# Fitting a minibinder to an AMMECR1 domain

The binder covers a varied surface on its target, a bacterial AMMECR1 domain-containing protein. A helix presents long charged side chains around an isoleucine, nearby strands offer hydrophobic patches, and the surrounding loops expose backbone and a mixture of side chains.

Target sequence: MEHPYVTLAREAIRRYLVTGTLLDVSERPDDRPAQGVFVSLHDRADGEGRLRGCVGSIVPSQAGLCAEIVHQAVNAATSDPRFSPIRADDIDDLEVTVYLLEPPVAVDGIDKLDPSRYGVIVESRTGRRALLLPAIPGIVTARQQVEIAKRKAFIGENEPVRLFRFEAEILN

Starting binder, 84 residues: NRRKGITPEELRELFDELMRAFKEGKSKEELVKLLLEFLEGLNEVDAQYSEEEQKEIEKFMRGAYRVMDRLFPYDKEFSPYYRQ

Backbone model:
């Protein structure tokens, strides 16, 4: 059974692709406070489907959580520069994942990280930053997690970084 | 390691294995493992590589970033390829 926030993301994409307008969520009672959201889209295929888009922000820009989900779902479907925009005919064939990110917390060492539980943010003294989500297959150790994050940001192996960790609720 | 860093040939072999797996559509877990092996090799690069060797390494880096782009979320706020 699909999580209600995943259903919301799917309907937001459908609405936008068909009408060019964002789904209106202003009448939803008791919406949660806005928080960071990433939305991931894969082809629904046997085994692991191909990535079709994955966009988000740890800093929310909308008034509430539902609006943030709507915004990032549309961004993932239409504004990921790595991929062509999703076509309306493809929507029902997508595997949609919604990540709800807790605010990051600074940590003073790699021993405070755990790739299976926490995402990571690395930040160099020159302001280069990268984020990795938790529970990425193939990343087993905090050292590996930090190395990949540093490379994403063009930070050298021995270049010092500030470390932040965060939890994510992963909704399917 | 007793050697003075990775050779250009050894690094190319790691890169070729990564790119082959990427083109063959191997699983995310397999690609991440191969990416990590390549990155570990890259960390062993001798700083005294020739100008030609440095250009080759830059080519490998561009390929590795293509793989990373397909494996990991696009974080608009943090991407070196993107400004808000």
């Amino acid at each position: 059974m699909e999580h209600p926030y995943v259903t919301l993301a799917r309907e937001a994409i459908r609405r936008y692709l068909v009408t060019g307008t964002l789904l209106d969520v202003s009448e939803r009672p008791d919406d949660r406070p806005a928080q960071g959201v990433f939305v991931s889209l894969h082809d629904r295929a046997d085994g692991e489907g191909r990535l079709r888009g994955c966009v988000g922000s740890i800093v929310p820009s909308q008034a509430g959580l539902c609006a943030e989900i709507v915004h990032q779902a549309v961004n993932a479907a239409t504004s990921d520069p790595r991929f062509s925009p999703i076509r309306a005919d493809d929507i029902d064939d997508l595997e949609v994942t919604v990540y709800l990110l807790e605010p990051p917390v600074a940590v003073d060492g790699i021993d405070k990280l755990d790739p299976s539980r926490y995402g990571v943010i690395v930040e160099s003294r020159t302001g280069r930053r990268a984020l990795l989500l938790p529970a990425i297959p193939g990343i087993v150790t905090a050292r590996q997690q930090v190395e990949i994050a540093k490379r994403k940001a063009f930070i050298g192996e021995n270049e010092p970084v500030r470390l932040f960790r965060f939890e994510a609720e992963i909704l399917n | 390691n007793r050697r003075k860093g990775i050779t250009p040939e050894e690094l190319r072999e790691l890169f070729d294995e990564l790119m082959r797996a990427f083109k063959e559509g191997k699983s995310k877990e397999e690609l991440v493992k191969l990416l990590l092996e390549f990155l570990e090799g890259l960390n062993e690069v001798d700083a005294q590589y020739s100008e030609e060797e440095q250009k080759e390494i830059e080519k490998f880096m561009r390929g590795a970033y293509r793989v990373m782009d397909r494996l990991f979320p696009y974080d608009k706020e943090f991407s070196p390829y993107y400004r808000q």

All structures and outcomes here come from computer prediction, and none is a laboratory measurement.

The binder's second helix runs past target P137, I148 and R151, its third helix reaches target K152 and R82, and its tail loop crosses the target's strands. Each round edits the baseline, the best design so far, and is judged against it. Residues belong to the binder unless marked as the target's.

## The second helix and the tail loop

Round 1 pairs L39Y with Q84R. L39, in the second helix, rests against target R151, while the terminal Q84 has no lasting contact. The pair is expected to enhance affinity, and both edits enter the baseline. Y39 touches target I148 as well as R151, and L35 also reaches that isoleucine. R84 stays free, so broader packing by the ring is the likelier explanation, though neither edit is tested alone.

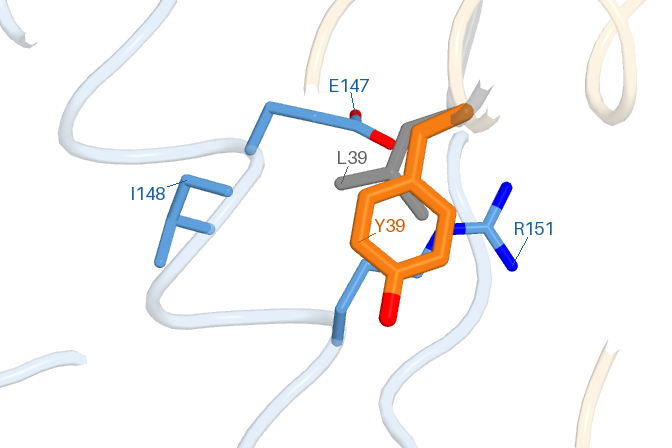
L39Y beside target E147, I148 and R151, with the old side chain gray, the new one orange and target residues blue. These views use one predicted model apiece and draw its polar contacts as dashes; the text follows the consensus of the predictions, so the two can differ.

Round 2 tries L42M and R83Q. L42, a helical turn further on, leans on target R151, and R83 in the tail has no steady partner. The change is predicted to be harmful and is dropped. M42 only grazes target R151, as Q83 does target R129. Flexible methionine may support the arginine less well than leucine.

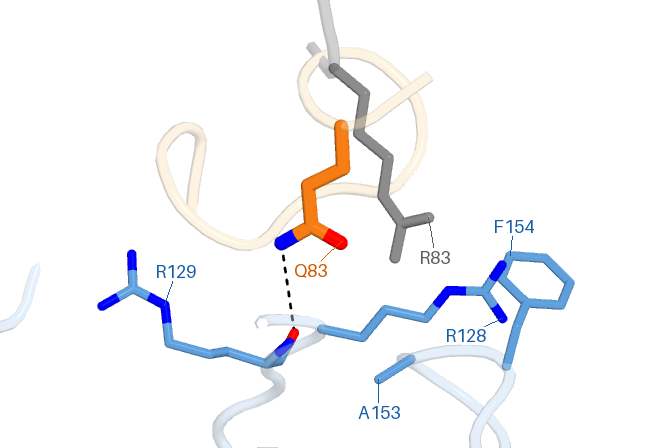
R83Q with target R128, R129, A153 and F154.

Round 3 makes two tail edits, P73V and F78Y. P73 nestles against target F38, C54 and L133, with a backbone hydrogen bond to target K152. F78 lies on target I121, R129, A130 and L131. Affinity is expected to fall sharply, so the baseline stands. The variant cannot be placed reliably. Branched valine might distort the loop, or the added hydroxyl might suit the hydrophobic patch poorly.

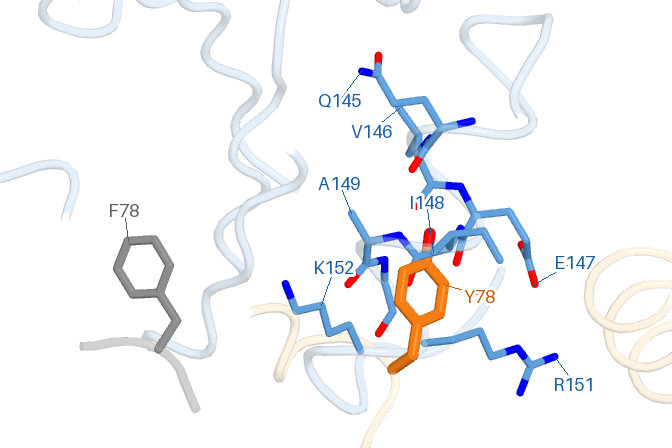
F78Y, with the variant overlaid on the earlier pose and target residues Q145 through K152 drawn.

Round 4 combines Y39V with E77D. Y39 covers target I148 and R151, while E77 in the tail skims target S57, I58, V59 and R129. The pair is predicted to be harmless but brings no gain, and is not kept. V39 loses target I148, whereas D77 hydrogen-bonds to target S57 and the backbone of target I58 and V59. New polar contacts may offset lost packing.

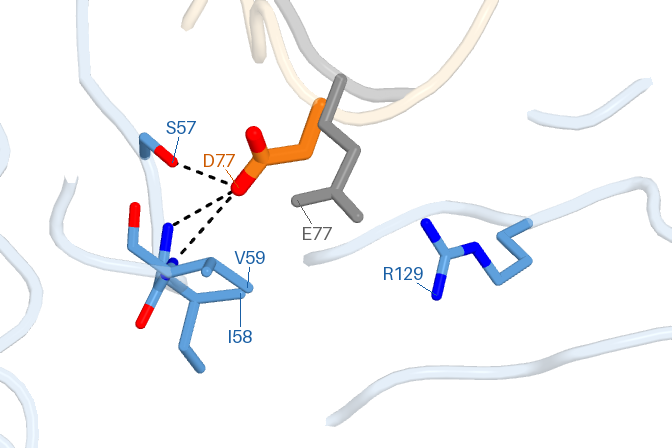
E77D next to target S57, I58, V59 and R129.

Round 5 introduces D75N and R83H in the tail. D75 touches target F38, and R83 holds no regular contact. The edits are predicted to be very harmful and are discarded. No dependable binding geometry emerges, so contacts cannot explain why such modest changes cost so much.

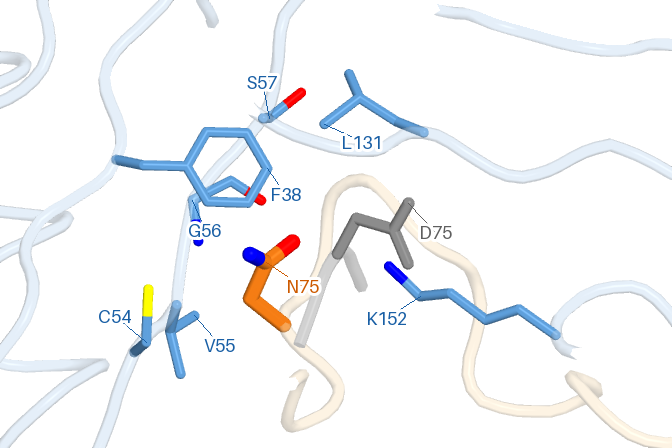
D75N, with the variant superimposed on the earlier pose, among target residues including F38, C54 and L131.

Round 6 brings G25S and E29D. G25, in the loop before the second helix, brushes target R50, and E29, within that helix, meets target P137. Together they are expected to reduce affinity greatly, and neither is retained. The binder's position becomes uncertain. The turn may need glycine's backbone freedom, or aspartate may be too short to reach the proline.

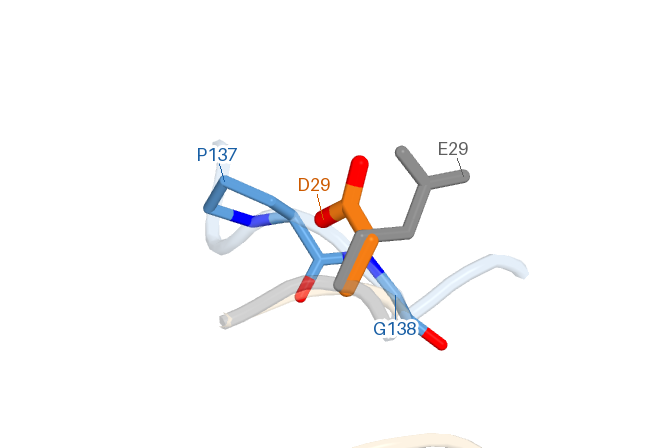
E29D, with the variant set onto the earlier pose, beside target P137 and G138.

Round 7 tests G25A with D75R. G25 lies at the edge of target R50, and D75 sits against target F38. A large loss of affinity is predicted, leaving the baseline unchanged. Again there is no trustworthy pose. A second setback involving G25 fits a need for glycine, but the bulky charge reversal at position 75 could also be responsible.

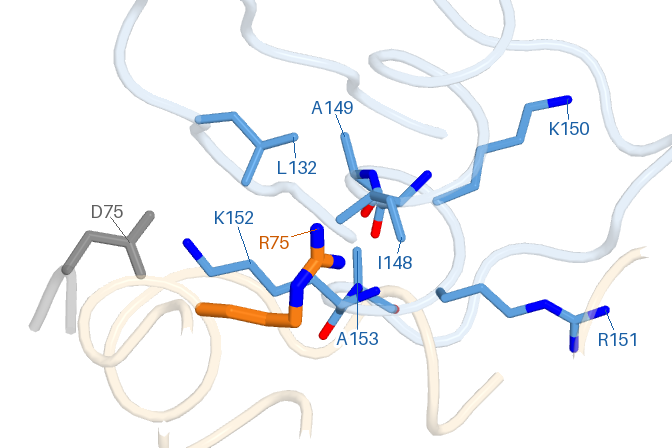
D75R, with the variant overlaid on the earlier pose, alongside target L132 and I148 through A153.

Round 8 consists of N43L and P80L. From the second helix, N43 hydrogen-bonds into the charged patch around target R151 and E157. P80, in the tail, contacts target F154. This combination is predicted to be strongly harmful and is set aside. Its placement is unresolved, but leucine cannot make asparagine's side-chain hydrogen bonds, and removing proline may loosen the tail.

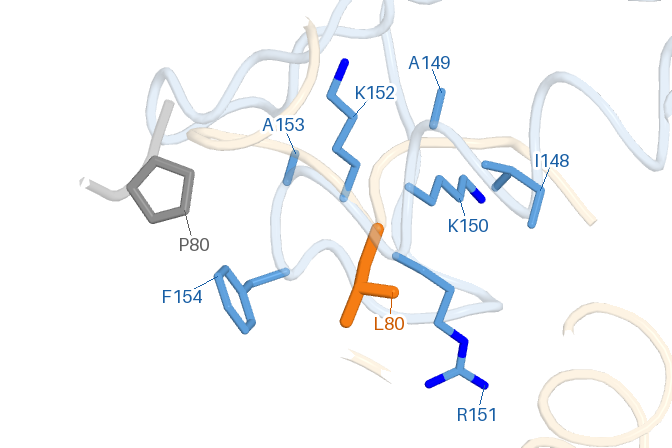
P80L, with the variant superimposed on the earlier pose, and target I148 through F154.

Round 9 joins Y39T to K76P. Y39 lies across target I148 and R151, while K76 in the tail touches target V55 and hydrogen-bonds to target N75. The edits are expected to reduce affinity and go no further. T39 keeps target R151 and bonds to target E147 but loses target I148, and P76 only skims target G56. Lost contacts at either site could account for the decline.

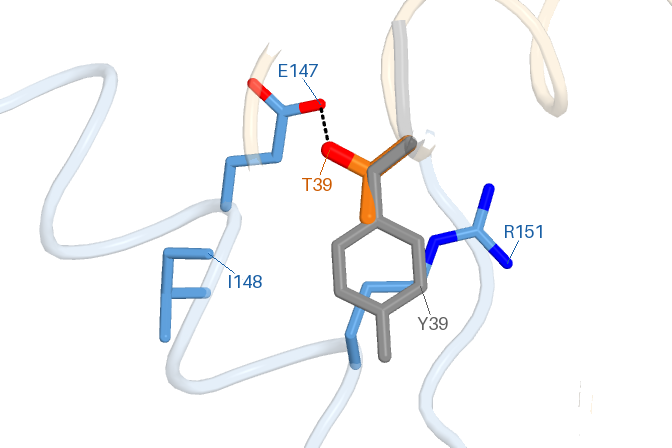
Y39T with target E147, I148 and R151.

Round 10 applies P73G and F78I. P73 sits on target F38, C54 and L133, and F78 covers target I121 and R129 through L131. Predicted affinity is about the same, so the baseline stays. G73 loses the packing but keeps the backbone bond to target K152, I78 preserves the ring's contacts, and K76 gains a backbone bond to target G56. An aromatic ring thus seems dispensable at position 78, at least alongside G73.

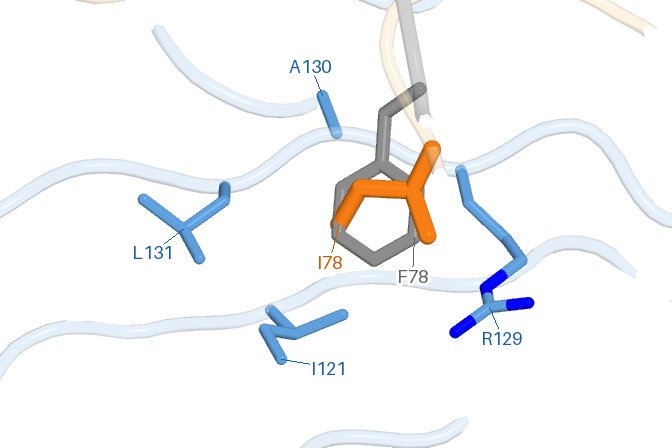
F78I against target I121, R129, A130 and L131.

## The target's R50 loop and R151 helix

Round 11 couples K28D with Y81M. K28, early in the second helix, makes a backbone hydrogen bond to target E48, and Y81 in the tail has no stable contact in this baseline. The pair is predicted to be helpful and is carried forward. D28 lies against target R50 and bonds to the backbone of target L51, while M81 finds target P81. A negative charge plausibly suits that arginine better than lysine does, though methionine may contribute too.

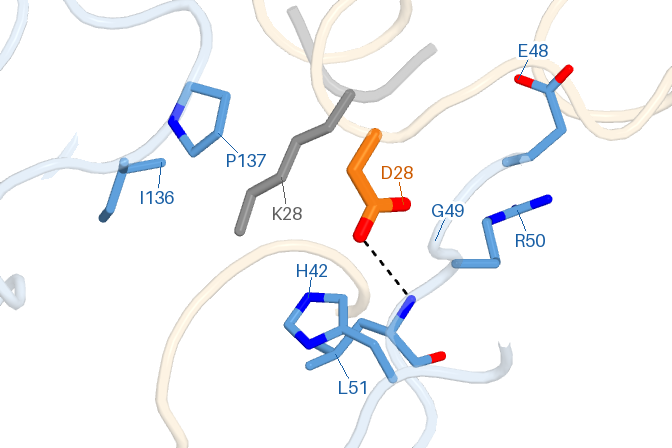
K28D among target H42, E48, G49, R50, L51, I136 and P137.

Round 12 makes the edits L42Y and M68W. L42 now only grazes target R151, while M68, in the third helix, presses against target R151 and K152. They are expected to reduce affinity severely and are not adopted. The complex has no reliable arrangement. Two large rings near the same target helix may crowd it, although either alone could be the problem.

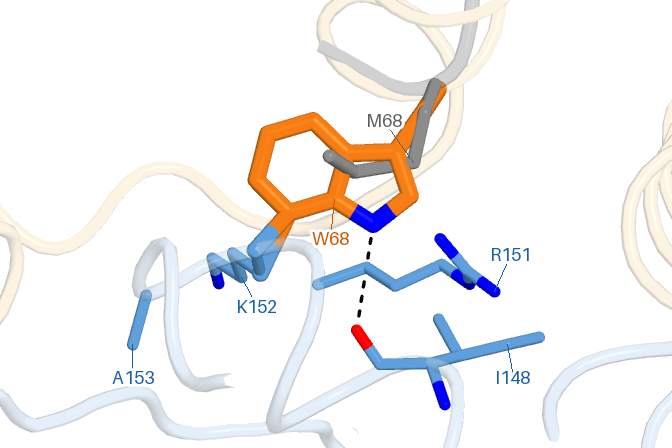
M68W with target I148, R151, K152 and A153.

Round 13 tries Y65P with F78L. Y65, in the third helix, touches target F154 and bonds to the backbone of target K152. F78 occupies the strand patch around target I121 and L131. The prediction is of great harm, and the baseline holds. Neither new residue keeps a steady contact, and R70 comes near the like-charged target R50. Since isoleucine was tolerated at position 78, proline's disruption of the helix is the stronger suspect, though leucine is not cleared.

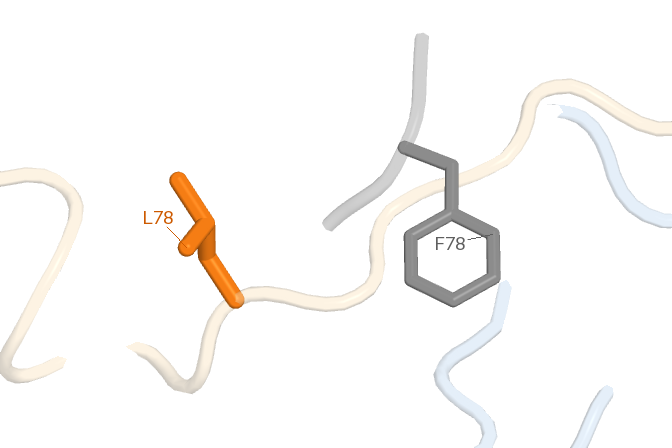
F78L, with the old binder overlaid on the new pose and no target residues drawn.

Round 14 alters the second helix with L31V and N43Y. L31 lightly touches target R50, and N43 hydrogen-bonds to target R151 and E157. Lower affinity is expected, so both edits are dropped. V31 has no lasting contact. Y43 bonds to target E147 and rests against it and target E157, but asparagine's bonds are gone, as is the bond from D28 to target L51. A compact amide may fit this charged patch better than a ring.

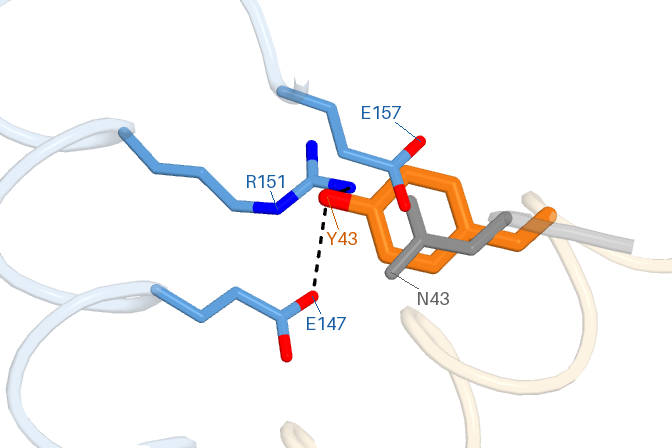
N43Y amid target E147, R151 and E157.

## The tail loop around target F38 and R82

Round 15 pairs P73A with D75Q. Both old residues touch target F38, and P73 also meets target C54 and L133. The edits are expected to enhance affinity and join the baseline. A73 retains target F38 and L133 and the backbone bond to target K152, while Q75 extends from target F38 to I58. Glutamine may offer useful reach without arginine's charge and bulk. Neutrality alone is a doubtful explanation, given the asparagine variant, and alanine may share the credit.

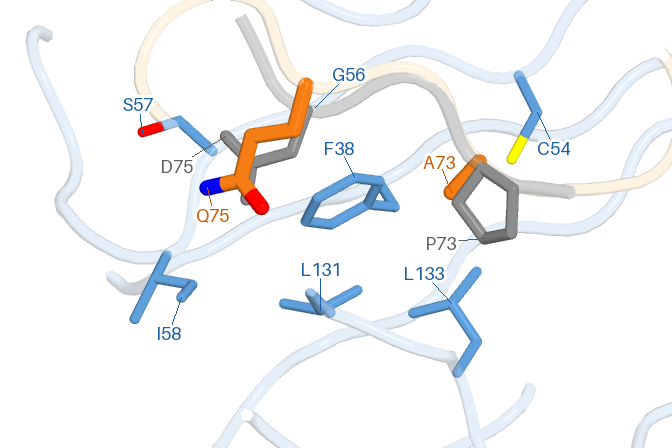
P73A and D75Q with target residues including F38, C54, I58 and L133.

Round 16 introduces L31M and F72M. L31 now rests on target R50. F72, just past the third helix, fills a hydrophobic pocket formed by target L132, I136, I139 and I148. The pair is predicted to be highly harmful and is rejected. M31 loses its contact, and M72 touches target K152 but gives up target I136 and I139. A slender chain probably fills the pocket less well than a ring.

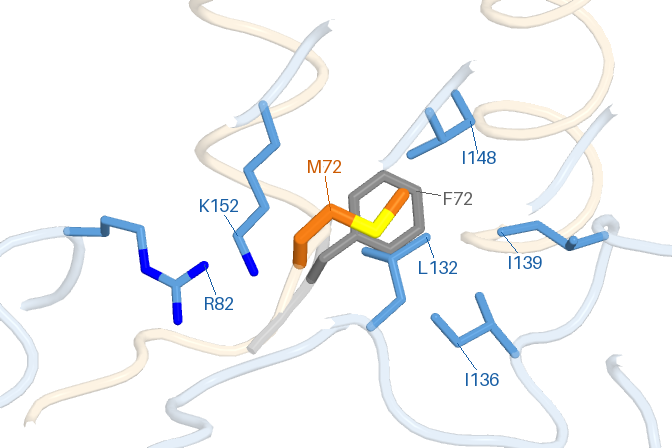
F72M with target R82, L132, I136, I139, I148 and K152.

Round 17 combines F22Y and Y74W. F22, in the first helix, brushes target R50. Y74 lies against target P81 and R82 and pairs its backbone with that of target C54. These edits are predicted to be harmless, with no clear benefit, and the baseline is retained. W74 keeps the same contacts, suggesting room for either ring. Y22 adds packing and a backbone bond to target R50, without an evident payoff.

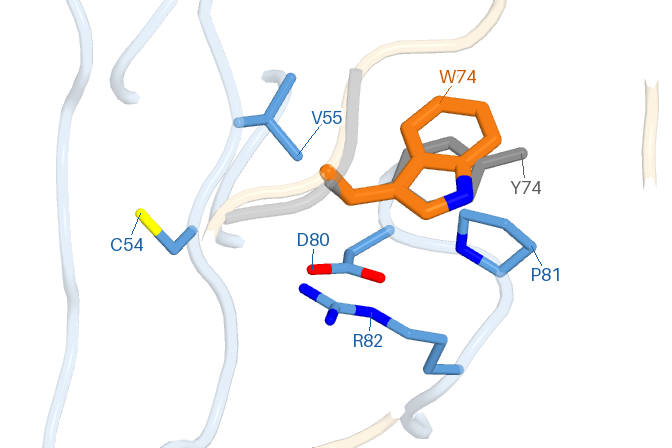
Y74W beside target C54, V55, D80, P81 and R82.

Round 18 tests F22Y with F72S. F22 is in slight contact with target R50, and F72 sits among target L132, I136, I139 and I148. A steep drop in affinity is expected, and neither edit is kept. Y22 only grazes target R50. S72 keeps the backbone bond to target R82 and bonds to target K152, but loses the hydrophobic contacts. Because F22Y was tolerated in the previous round, the emptied pocket is the likely cause.

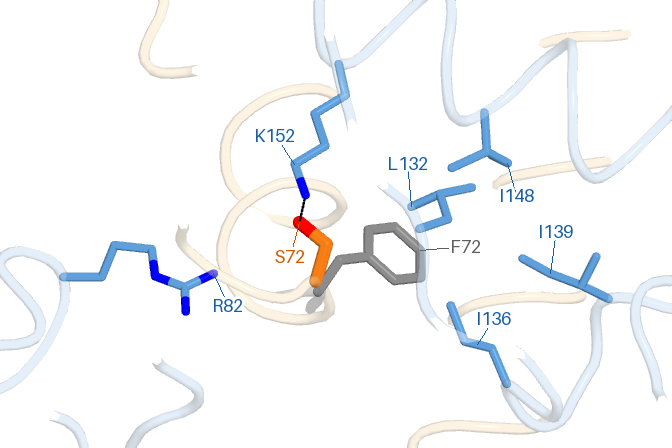
F72S among target R82, L132, I136, I139, I148 and K152.

## The whole interface

The best design is the baseline from round 15, carrying K28D, L39Y, P73A, D75Q, Y81M and Q84R. It is predicted to bind far better than the starting design, with a confidently modelled interface.

Final sequence: NRRKGITPEELRELFDELMRAFKEGKSDEELVKLLLEFYEGLNEVDAQYSEEEQKEIEKFMRGAYRVMDRLFAYQKEFSPMYRR

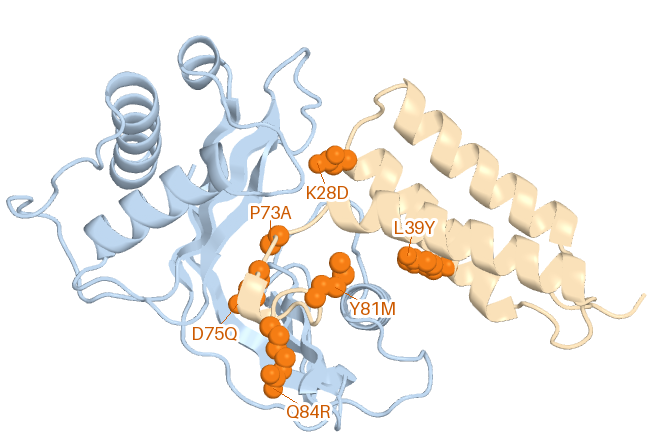
The final complex, with the target pale blue, the binder pale orange and side chains that differ from the start as orange spheres.

The predictions favor a tail anchored by hydrophobic side chains: phenylalanine at 72 in the pocket around target L132, an aromatic ring at 74, and phenylalanine or possibly isoleucine at 78. Alanine at 73 and glutamine at 75 are favored as a pair, and backbone hydrogen bonds tie this stretch to target C54, R82 and K152.

Along the helices, they favor L35, L36 and Y39 around target I148, a compact hydrogen-bonding residue at 43, and Y65 and M68 beside target F154 and K152. Aspartate at 28 forms a salt bridge with target R50 in the final model.

The predictions argue against a small polar or slender residue at 72, proline within the third helix, large rings at 42 and 68 together, and replacing G25 or N43. Each of these cautions rests on paired edits, and the one against serine at 72 has the clearest support.